# Designing an antibody Fv against a Caulobacter protein

The target was a putative restriction endonuclease domain-containing protein from Caulobacter sp. Root342, possibly a single domain of it.

Target sequence: MQAVGILDNADRLELIDGLLLERPSETLAQTRMKAQLLRGLFAAAGDDINVIAGETLKLSPYNAPMPAFFLYDAEESLSSVDALTVGLVIDIATHGLASQSTTRAELYAHHGVRDYWVVDPDHRVTAVHRRPVEGRYREISAHGADDSVQALVLPALSLRLTHLKPIL

Starting Fv, numbered sequentially along each chain: VH: QVQLKESGPGLVAPSQSLSITCTVSGLPLSLAAMNWVRQPPGKGLEWLGMIYRSGKTYYNSTLKSRLSISKDNSKSQIFLKMNSLQTIDDARYYCVRSKIIGPIILYWGQGTLVTVSA VL: QAVVTQESALTTSPGETVTLTCRSSTGAVTEFHLPNWVQEKPDHLFTGLIGATDFRVPGVPARFSGSLIGDKAALTITGAQTEDEAIYFCALWYDNQFVFGGGTKLTVL

Folding the sequences together gives this model.
Amino acid sequence: MQAVGILDNADRLELIDGLLLERPSETLAQTRMKAQLLRGLFAAAGDDINVIAGETLKLSPYNAPMPAFFLYDAEESLSSVDALTVGLVIDIATHGLASQSTTRAELYAHHGVRDYWVVDPDHRVTAVHRRPVEGRYREISAHGADDSVQALVLPALSLRLTHLKPIL
Amino acid sequence: QVQLKESGPGLVAPSQSLSITCTVSGLPLSLAAMNWVRQPPGKGLEWLGMIYRSGKTYYNSTLKSRLSISKDNSKSQIFLKMNSLQTIDDARYYCVRSKIIGPIILYWGQGTLVTVSA
Amino acid sequence: QAVVTQESALTTSPGETVTLTCRSSTGAVTEFHLPNWVQEKPDHLFTGLIGATDFRVPGVPARFSGSLIGDKAALTITGAQTEDEAIYFCALWYDNQFVFGGGTKLTVL
């Protein structure tokens, strides 16, 4: 598989409802936001919280999406992290926040992910999704770039987009 | 199997300091968040503080000036020190493991009884 | 300064569903209070049951569930059993510390 080019993008494959799907290529705005978030998340997480980028999060036998980041208690093994033990999942929007939020948000809510953020790199707005009930988030809030957003189950971790180091 | 065992002095004179040790087995202490909780005789629970795997500490704000929590990862031990004990500090003292996520309270030791005798 | 309030005692029968509640003096209990539930059985045997509102600690029977109901945290025991007779404490997270409620004595007759 890898020798025939199909697996050349293996690091960007995710499993959604039993289907292997390739994530879209990142825009420049997404790449910059990802770099800014990576630095800011590592600084905020310290030694007690692991920050993982570019890896699948196994939610079920048929669902292993690849969020931009997921964060969990450093006590847990990466191989055992799942919907119940993950503390925060972060995506970076590709094409319109509403479209991605609907499809991805339902996937994470169905599996009980308590705290799901989608960062829109163009409008610099963070959509925060909480209270997953029957496949839908009951609380969805939008936060501007100058708002401090605190993680729900990682309360020492907060992020403000205007405080992140610019990438030119 | 995670096991938590408290060891303390039993009896402490008024105005003296309390030192309690919790020995942790079945889990590397460098991976754990740990708490101290006490229960006075016939009463409810009072959270005293916690120490994260990194060594960062948080304390009950009403008792903070009298408390110190520390650990020794190489000995798998967590320590509670409390100064200026009075009879109101009579309690069973518990070592408690939690997750940092949450935090979520998980496992408790059996506790050690401390009496402040006049 | 926050005070966490629970029912002092409740009685139920085997097979019945019972709900214990936990209230904050500061206002409505939200997910940010990260409610925890702890069971105390005789001889000082304490066990964590639920944390972060509804996370069941591994090994805890499925009849125990956590939720937010109105302005309170709740522990529900669906199909109570005689061994569920115990004292149940809730703990709420305020900023960087837990505050425990006074505990609810559950009797199962």

All structures and binding outcomes here were predicted by computation rather than measured.

## 1. L:L34Y

The first mutation, L:L34Y in CDR-L1, was predicted to be very harmful. (H: and L: mark the antibody's heavy and light chains; unprefixed residues are the target's.) The leucine had rested against V153, in the target loop that runs from Q150 to A156. With tyrosine, the complex could not be modelled reliably, so there were no new contacts to inspect. A rigid ring may simply be too large for this spot. The starting design remained the running best.

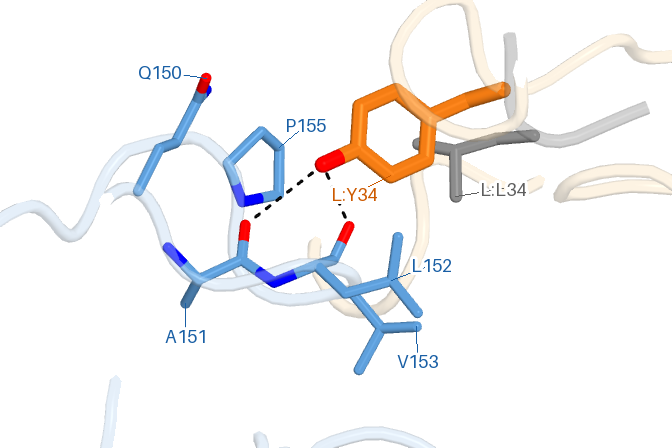
L:L34Y near target L152, V153 and P155, with the old side chain in gray, the new one in orange and target residues in blue. These views use one predicted model apiece and draw its polar contacts as dashes; only those that persist from model to model count as bonds in the text.

## 2. H:Y52W

With H:Y52W in CDR-H2, the Fv was predicted to bind better. Tyrosine had lain against the loop residue D48, and tryptophan did the same. The contacts therefore did not explain the gain, though the broader indole may cover this surface more fully. This design became the running best.

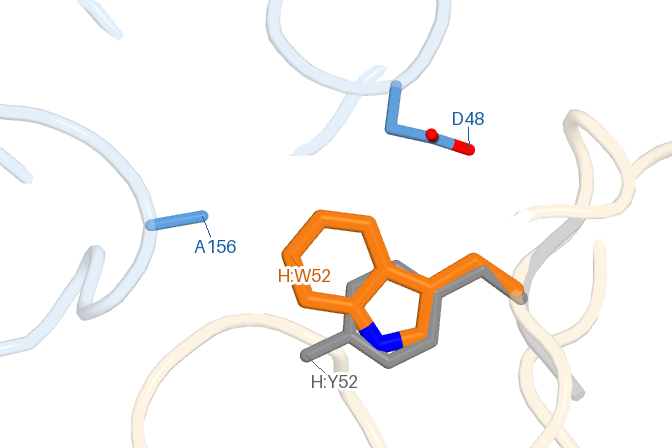
H:Y52W with target D48 and A156.

## 3. H:S54I

Two positions along the same loop, H:S54I was predicted to bind far worse than the running best. Serine had hydrogen-bonded to D48 through both its backbone and its side chain, and the isoleucine design found no dependable binding mode. Isoleucine has no hydroxyl to offer and would put branched, greasy bulk beside a carboxylate, which probably cost it the fit.

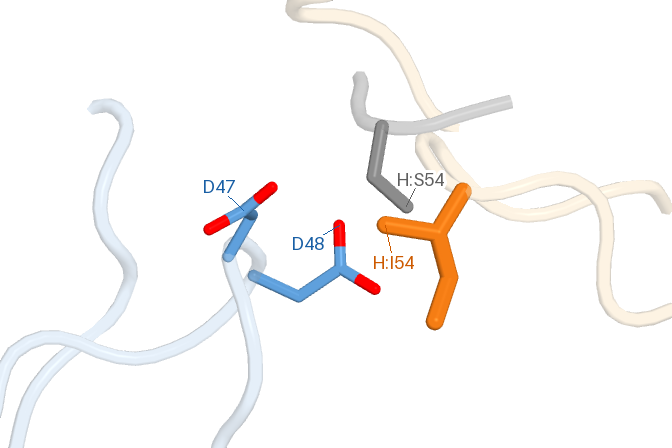
H:S54I beside target D47 and D48.

## 4. L:F55Y

L:F55Y, in CDR-L2, was predicted to be harmless, with no real gain. Phenylalanine had leaned on R114, whereas tyrosine only grazed R114 and L84. The hydroxyl found no hydrogen-bonding partner on the target, and the looser contact seemed to cost little. The running best kept phenylalanine.

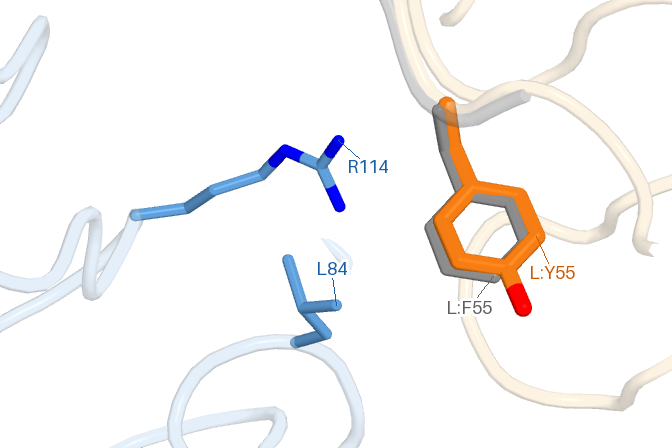
L:F55Y with target L84 and R114.

## 5. H:S54K

The prediction for H:S54K was strongly harmful. Lysine might look a natural partner for the acidic D47 and D48, but once it replaced the serine that hydrogen-bonded to D48, the Fv could not be placed with any certainty. Together with isoleucine, this suggested that the site needs a short polar group in the right place, and that complementary charge on a long arm is no substitute.

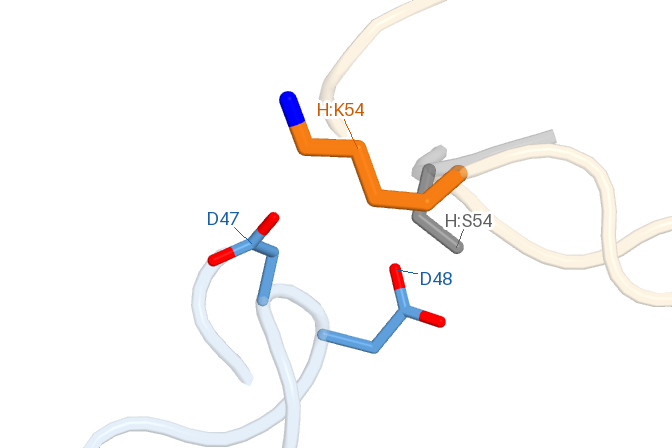
H:S54K near target D47 and D48.

## 6. H:L31F/H:G102L

Combining H:L31F in CDR-H1 with H:G102L in CDR-H3 gave a design predicted to bind worse. Position H:31 only brushed E75, whether leucine or phenylalanine. H:L102 kept the glycine's main-chain hydrogen bond to V153 and added side-chain contact with V153 and R114. Elsewhere, H:R53 settled against E75, while H:I101 lost touch with V153.

The new leucine may have crowded its neighbor off the target, or strained a backbone shape that suits glycine, but the two mutations could not be judged separately. Neither was kept.

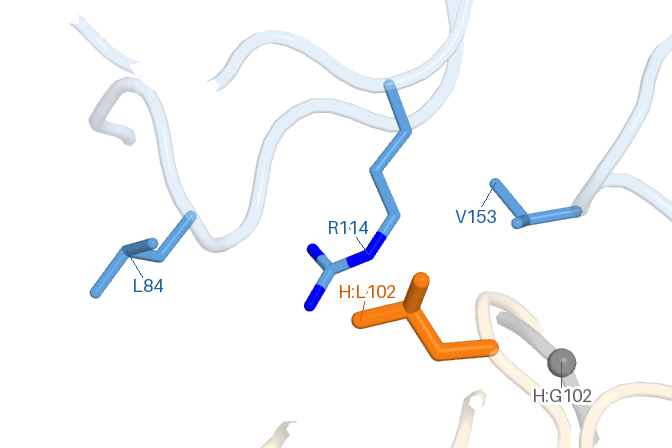
H:G102L among target L84, R114 and V153.

## 7. H:I100Y

H:I100Y, in CDR-H3, was predicted to weaken binding severely. Isoleucine had sat against D48, with its backbone hydrogen-bonded to the strand residue D73. Tyrosine preserved both interactions, reached I49 and L154, and formed a hydrogen bond to the backbone of A156.

Nothing in those contacts accounted for the loss. Perhaps the ring fitted only with some strain; in any case, touching more of the target did not make a better design.

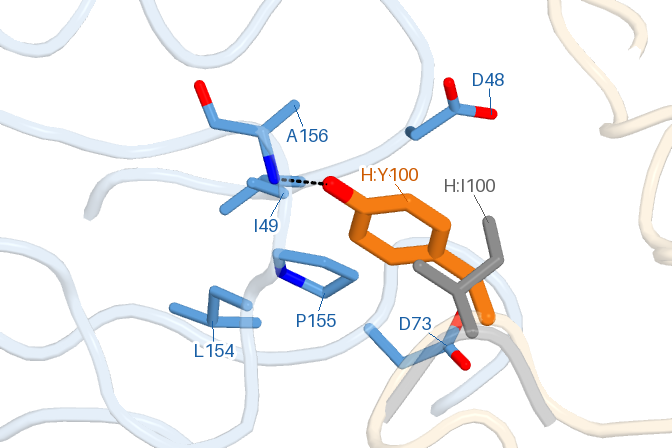
H:I100Y surrounded by target D48, I49, D73, L154 and A156.

## 8. H:S54H

Histidine, introduced by H:S54H, was predicted to be very harmful. As with isoleucine and lysine, no trustworthy complex emerged to replace the one in which serine bonded to D48. An imidazole can donate a hydrogen bond, so polarity alone was evidently not enough. Since all three replacements were larger than serine, limited room and the geometry of its hydroxyl were the likeliest common explanation.

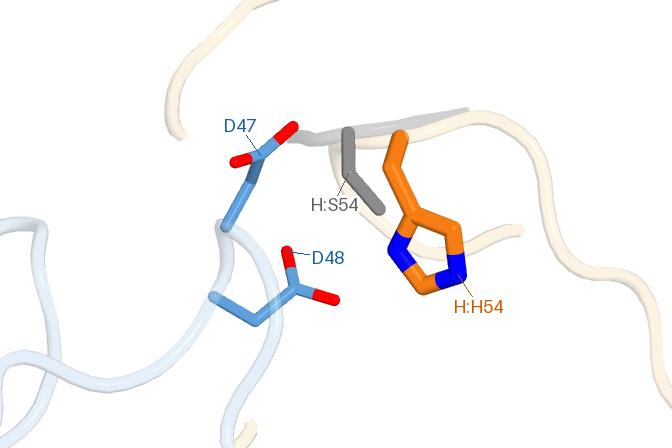
H:S54H next to target D47 and D48.

## 9. H:A32S/H:P103L

The pair H:A32S/H:P103L was predicted to be helpful. In CDR-H1, alanine had made no consistent contact, whereas serine lay against E75 and hydrogen-bonded to it. In CDR-H3, proline had only skimmed P155, and leucine now rested properly against it. H:R53 gave up some packing against D48.

Both changes made chemical sense, placing a hydroxyl by a carboxylate and an aliphatic chain on a proline ring, but either or both could have produced the gain. They joined H:Y52W in the new running best.

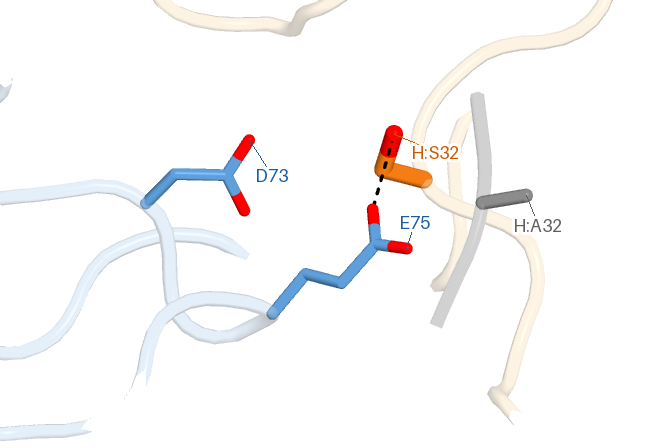
H:A32S with target D73 and E75.

## 10. L:E31A

Trimming a CDR-L1 side chain with L:E31A left predicted binding about the same. In the running best, the glutamate touched R131 and L152 but also lay near the like-charged E139. Alanine retained only the L152 contact. Losing R131 may have been offset by relief from repulsion, or the position may just contribute little. Glutamate stayed.

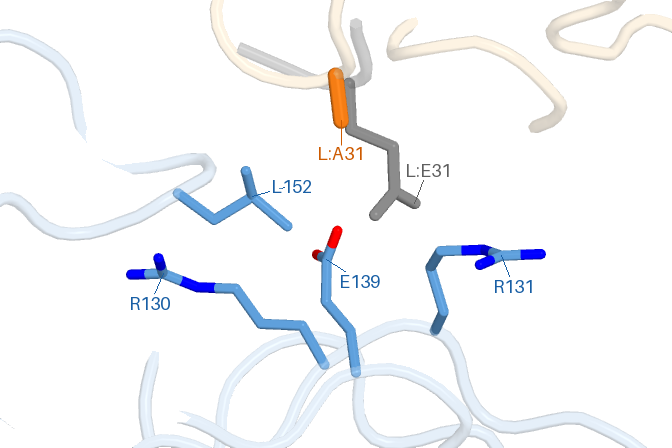
L:E31A with target R130, R131, E139 and L152.

## 11. H:L29I/H:S32R

Two CDR-H1 mutations, H:L29I/H:S32R, were together predicted to be harmless but no help. Position H:29 went from slight contact with E75 to nothing persistent. H:R32 lost the serine's hydrogen bond to E75, still lay against that residue, and formed a salt bridge with E76.

The surrounding network rearranged too. H:S30 gained a hydrogen bond to E75, and H:R53 abandoned its hydrogen bonds to D47 and D48 to pair with E75, while H:R97 lost its own salt bridge there. The acidic patch seemed to have traded partners without net benefit, and the running best stood.

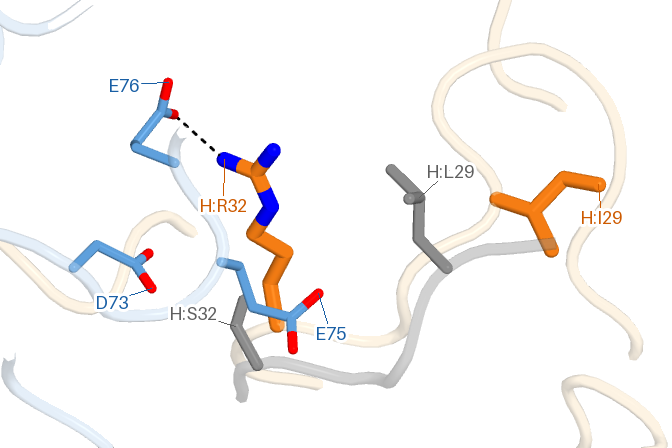
H:S32R and H:L29I near target D73, E75 and E76.

## 12. H:W52Y/L:F32L

Little change in binding was predicted for H:W52Y/L:F32L. In the running best, H:W52 touched D48 and P155; the restored tyrosine touched D48 and A156. In CDR-L1, phenylalanine had spanned R130, Q150 and L152, while leucine reached only L152. L:L34 picked up P155, and H:S32 lost its hydrogen bond to E75.

Given design 2, a penalty might have been expected. The light-chain change could have compensated, or tryptophan may have mattered less in this background. The pair was not carried forward.

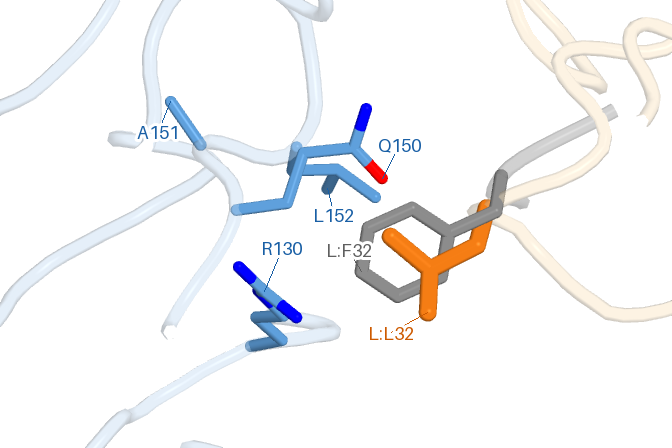
L:F32L with target R130, Q150 and L152.

## 13. L:F55Q

L:F55Q was predicted to bind about as well as the running best. Glutamine lay against R114 as phenylalanine had. With tyrosine also tolerated, this position appeared to need neither an aromatic ring nor a strictly nonpolar side chain. Phenylalanine was retained.

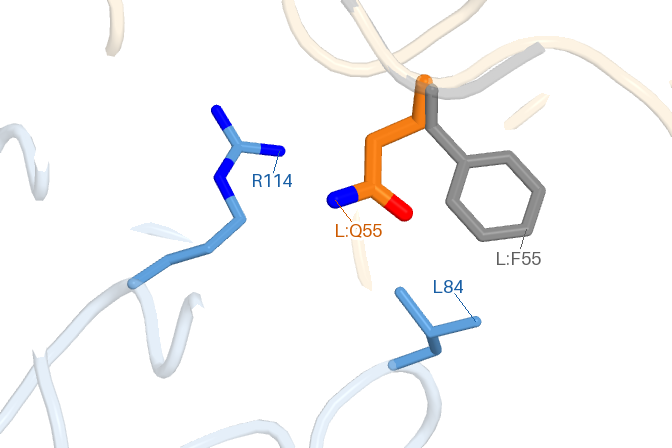
L:F55Q beside target L84 and R114.

## 14. H:I100E

A large drop in binding was predicted for H:I100E. Isoleucine had nestled against both D48 and D73. Glutamate still touched D48 and made a backbone hydrogen bond to D73, but it brought a negative charge close to both aspartates. H:W52 gained contact with A156 and H:I101 a backbone hydrogen bond to D73, while H:S32 lost its bond to E75.

Repulsion was the obvious suspect. Because neutral tyrosine had also fared badly, the site probably selects for isoleucine's compact shape as well as its lack of charge.

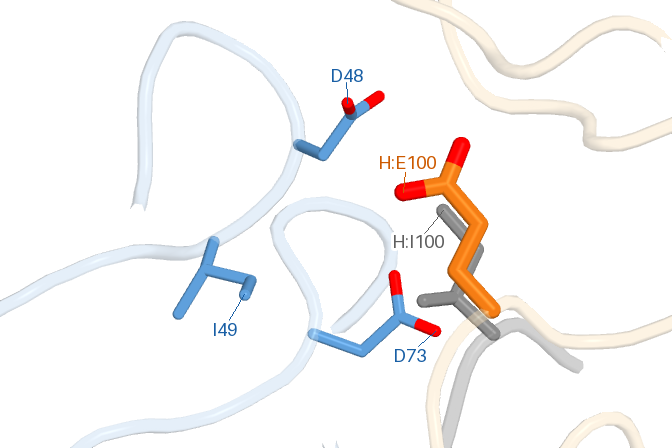
H:I100E with target D48, I49 and D73.

## 15. H:W52Y/H:G102L

The H:W52Y/H:G102L design was predicted to bind much worse. It altered both the tryptophan lying on D48 and P155 and the glycine whose backbone bonded to V153, and it yielded no credible complex. H:W52Y had been tolerated in design 12, whereas both designs containing H:G102L lost ground. That cast suspicion on the leucine, although it was never tested alone.

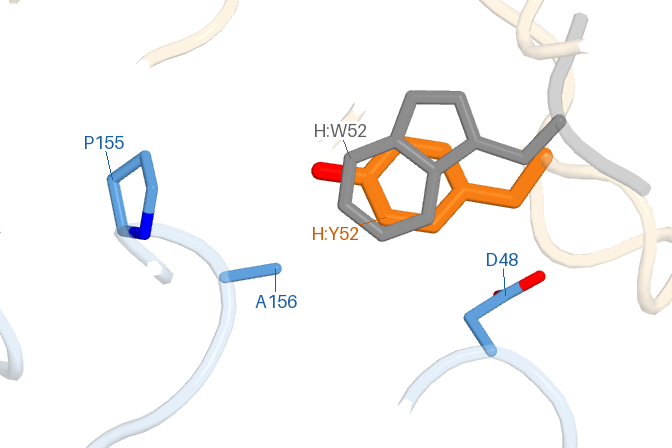
H:W52Y with target D48, P155 and A156.

## 16. H:S32N

Predictions for H:S32N showed a harmless mutation with no advantage. Asparagine stayed against E75 but did not reproduce the serine's hydrogen bond. Along with designs 11 and 12, this suggested that the bond was dispensable, and so a doubtful explanation for the gain in design 9. Serine remained in the running best.

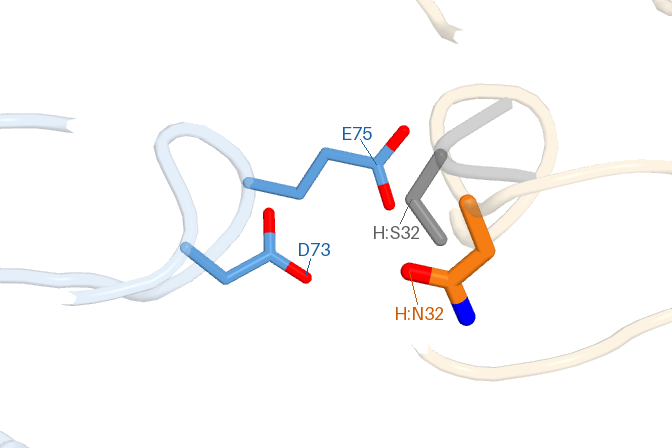
H:S32N near target D73 and E75.

## 17. H:R53N/L:F55Y

H:R53N/L:F55Y made essentially no difference to predicted binding. In CDR-H2, asparagine preserved the hydrogen bond from its backbone to D48 but lost the one arginine had made to the backbone of D47. L:Y55 again made only glancing contact with L84 and R114, and H:W52 gained contact with A156. As L:F55Y had been neutral alone, the arginine side chain was probably not essential. Neither mutation was adopted.

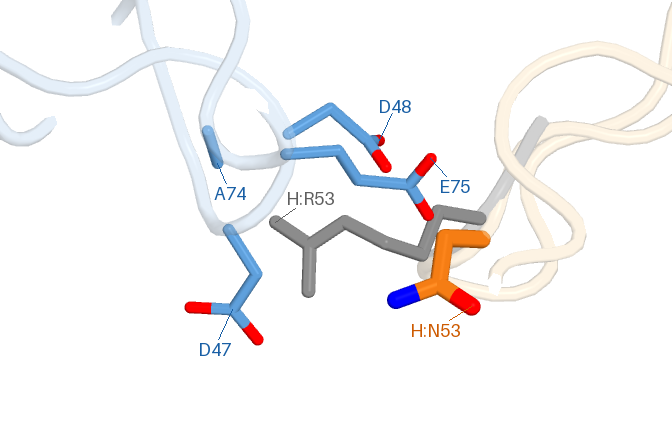
H:R53N with target D47, D48, A74 and E75.

## What this target wants from a binder

The best design overall was design 9, carrying H:A32S/H:Y52W/H:P103L. It was predicted to bind far better than the starting Fv, with a confidently modelled interface.

Final sequence: VH: QVQLKESGPGLVAPSQSLSITCTVSGLPLSLSAMNWVRQPPGKGLEWLGMIWRSGKTYYNSTLKSRLSISKDNSKSQIFLKMNSLQTIDDARYYCVRSKIIGLIILYWGQGTLVTVSA VL: QAVVTQESALTTSPGETVTLTCRSSTGAVTEFHLPNWVQEKPDHLFTGLIGATDFRVPGVPARFSGSLIGDKAALTITGAQTEDEAIYFCALWYDNQFVFGGGTKLTVL

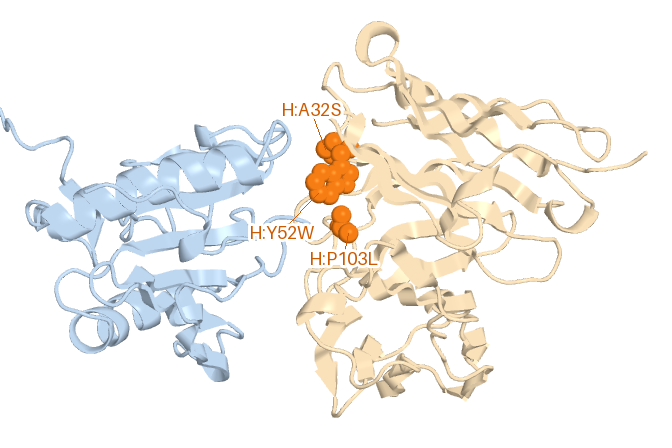
The final complex, with the target in pale blue, the Fv in pale orange and the side chains that differ from the start as orange spheres.

Against the target's acidic residues, the predictions favored a small serine at H:54 to hydrogen-bond with D48, a broad tryptophan at H:52 over D48 and P155, and a compact, uncharged isoleucine at H:100 against D48 and D73. At E75, the modelled partners were H:R97, through a salt bridge, and H:S32, where other polar residues were tolerated.

Along the more hydrophobic stretch from L152 to P155, the predictions favored aliphatic side chains and a close backbone approach: leucine at L:34 against V153, glycine at H:102 bonded to its main chain, and leucine at H:103 on P155, the last supported only in combination with H:S32. H:I101, never varied, bridged this loop to Y72, D73 and G87, and the equally untested L:D54 paired with R114. Positions L:31 and L:55 were forgiving, as were L:32 and H:53 in the pairs tried.

The predictions argued against larger residues at H:54, even positively charged ones, against tyrosine at L:34 or H:100, against a negative charge between D48 and D73, and, less certainly, against leucine at H:102. They favored preserving the snug fit at these positions over adding bulk for the sake of more contacts.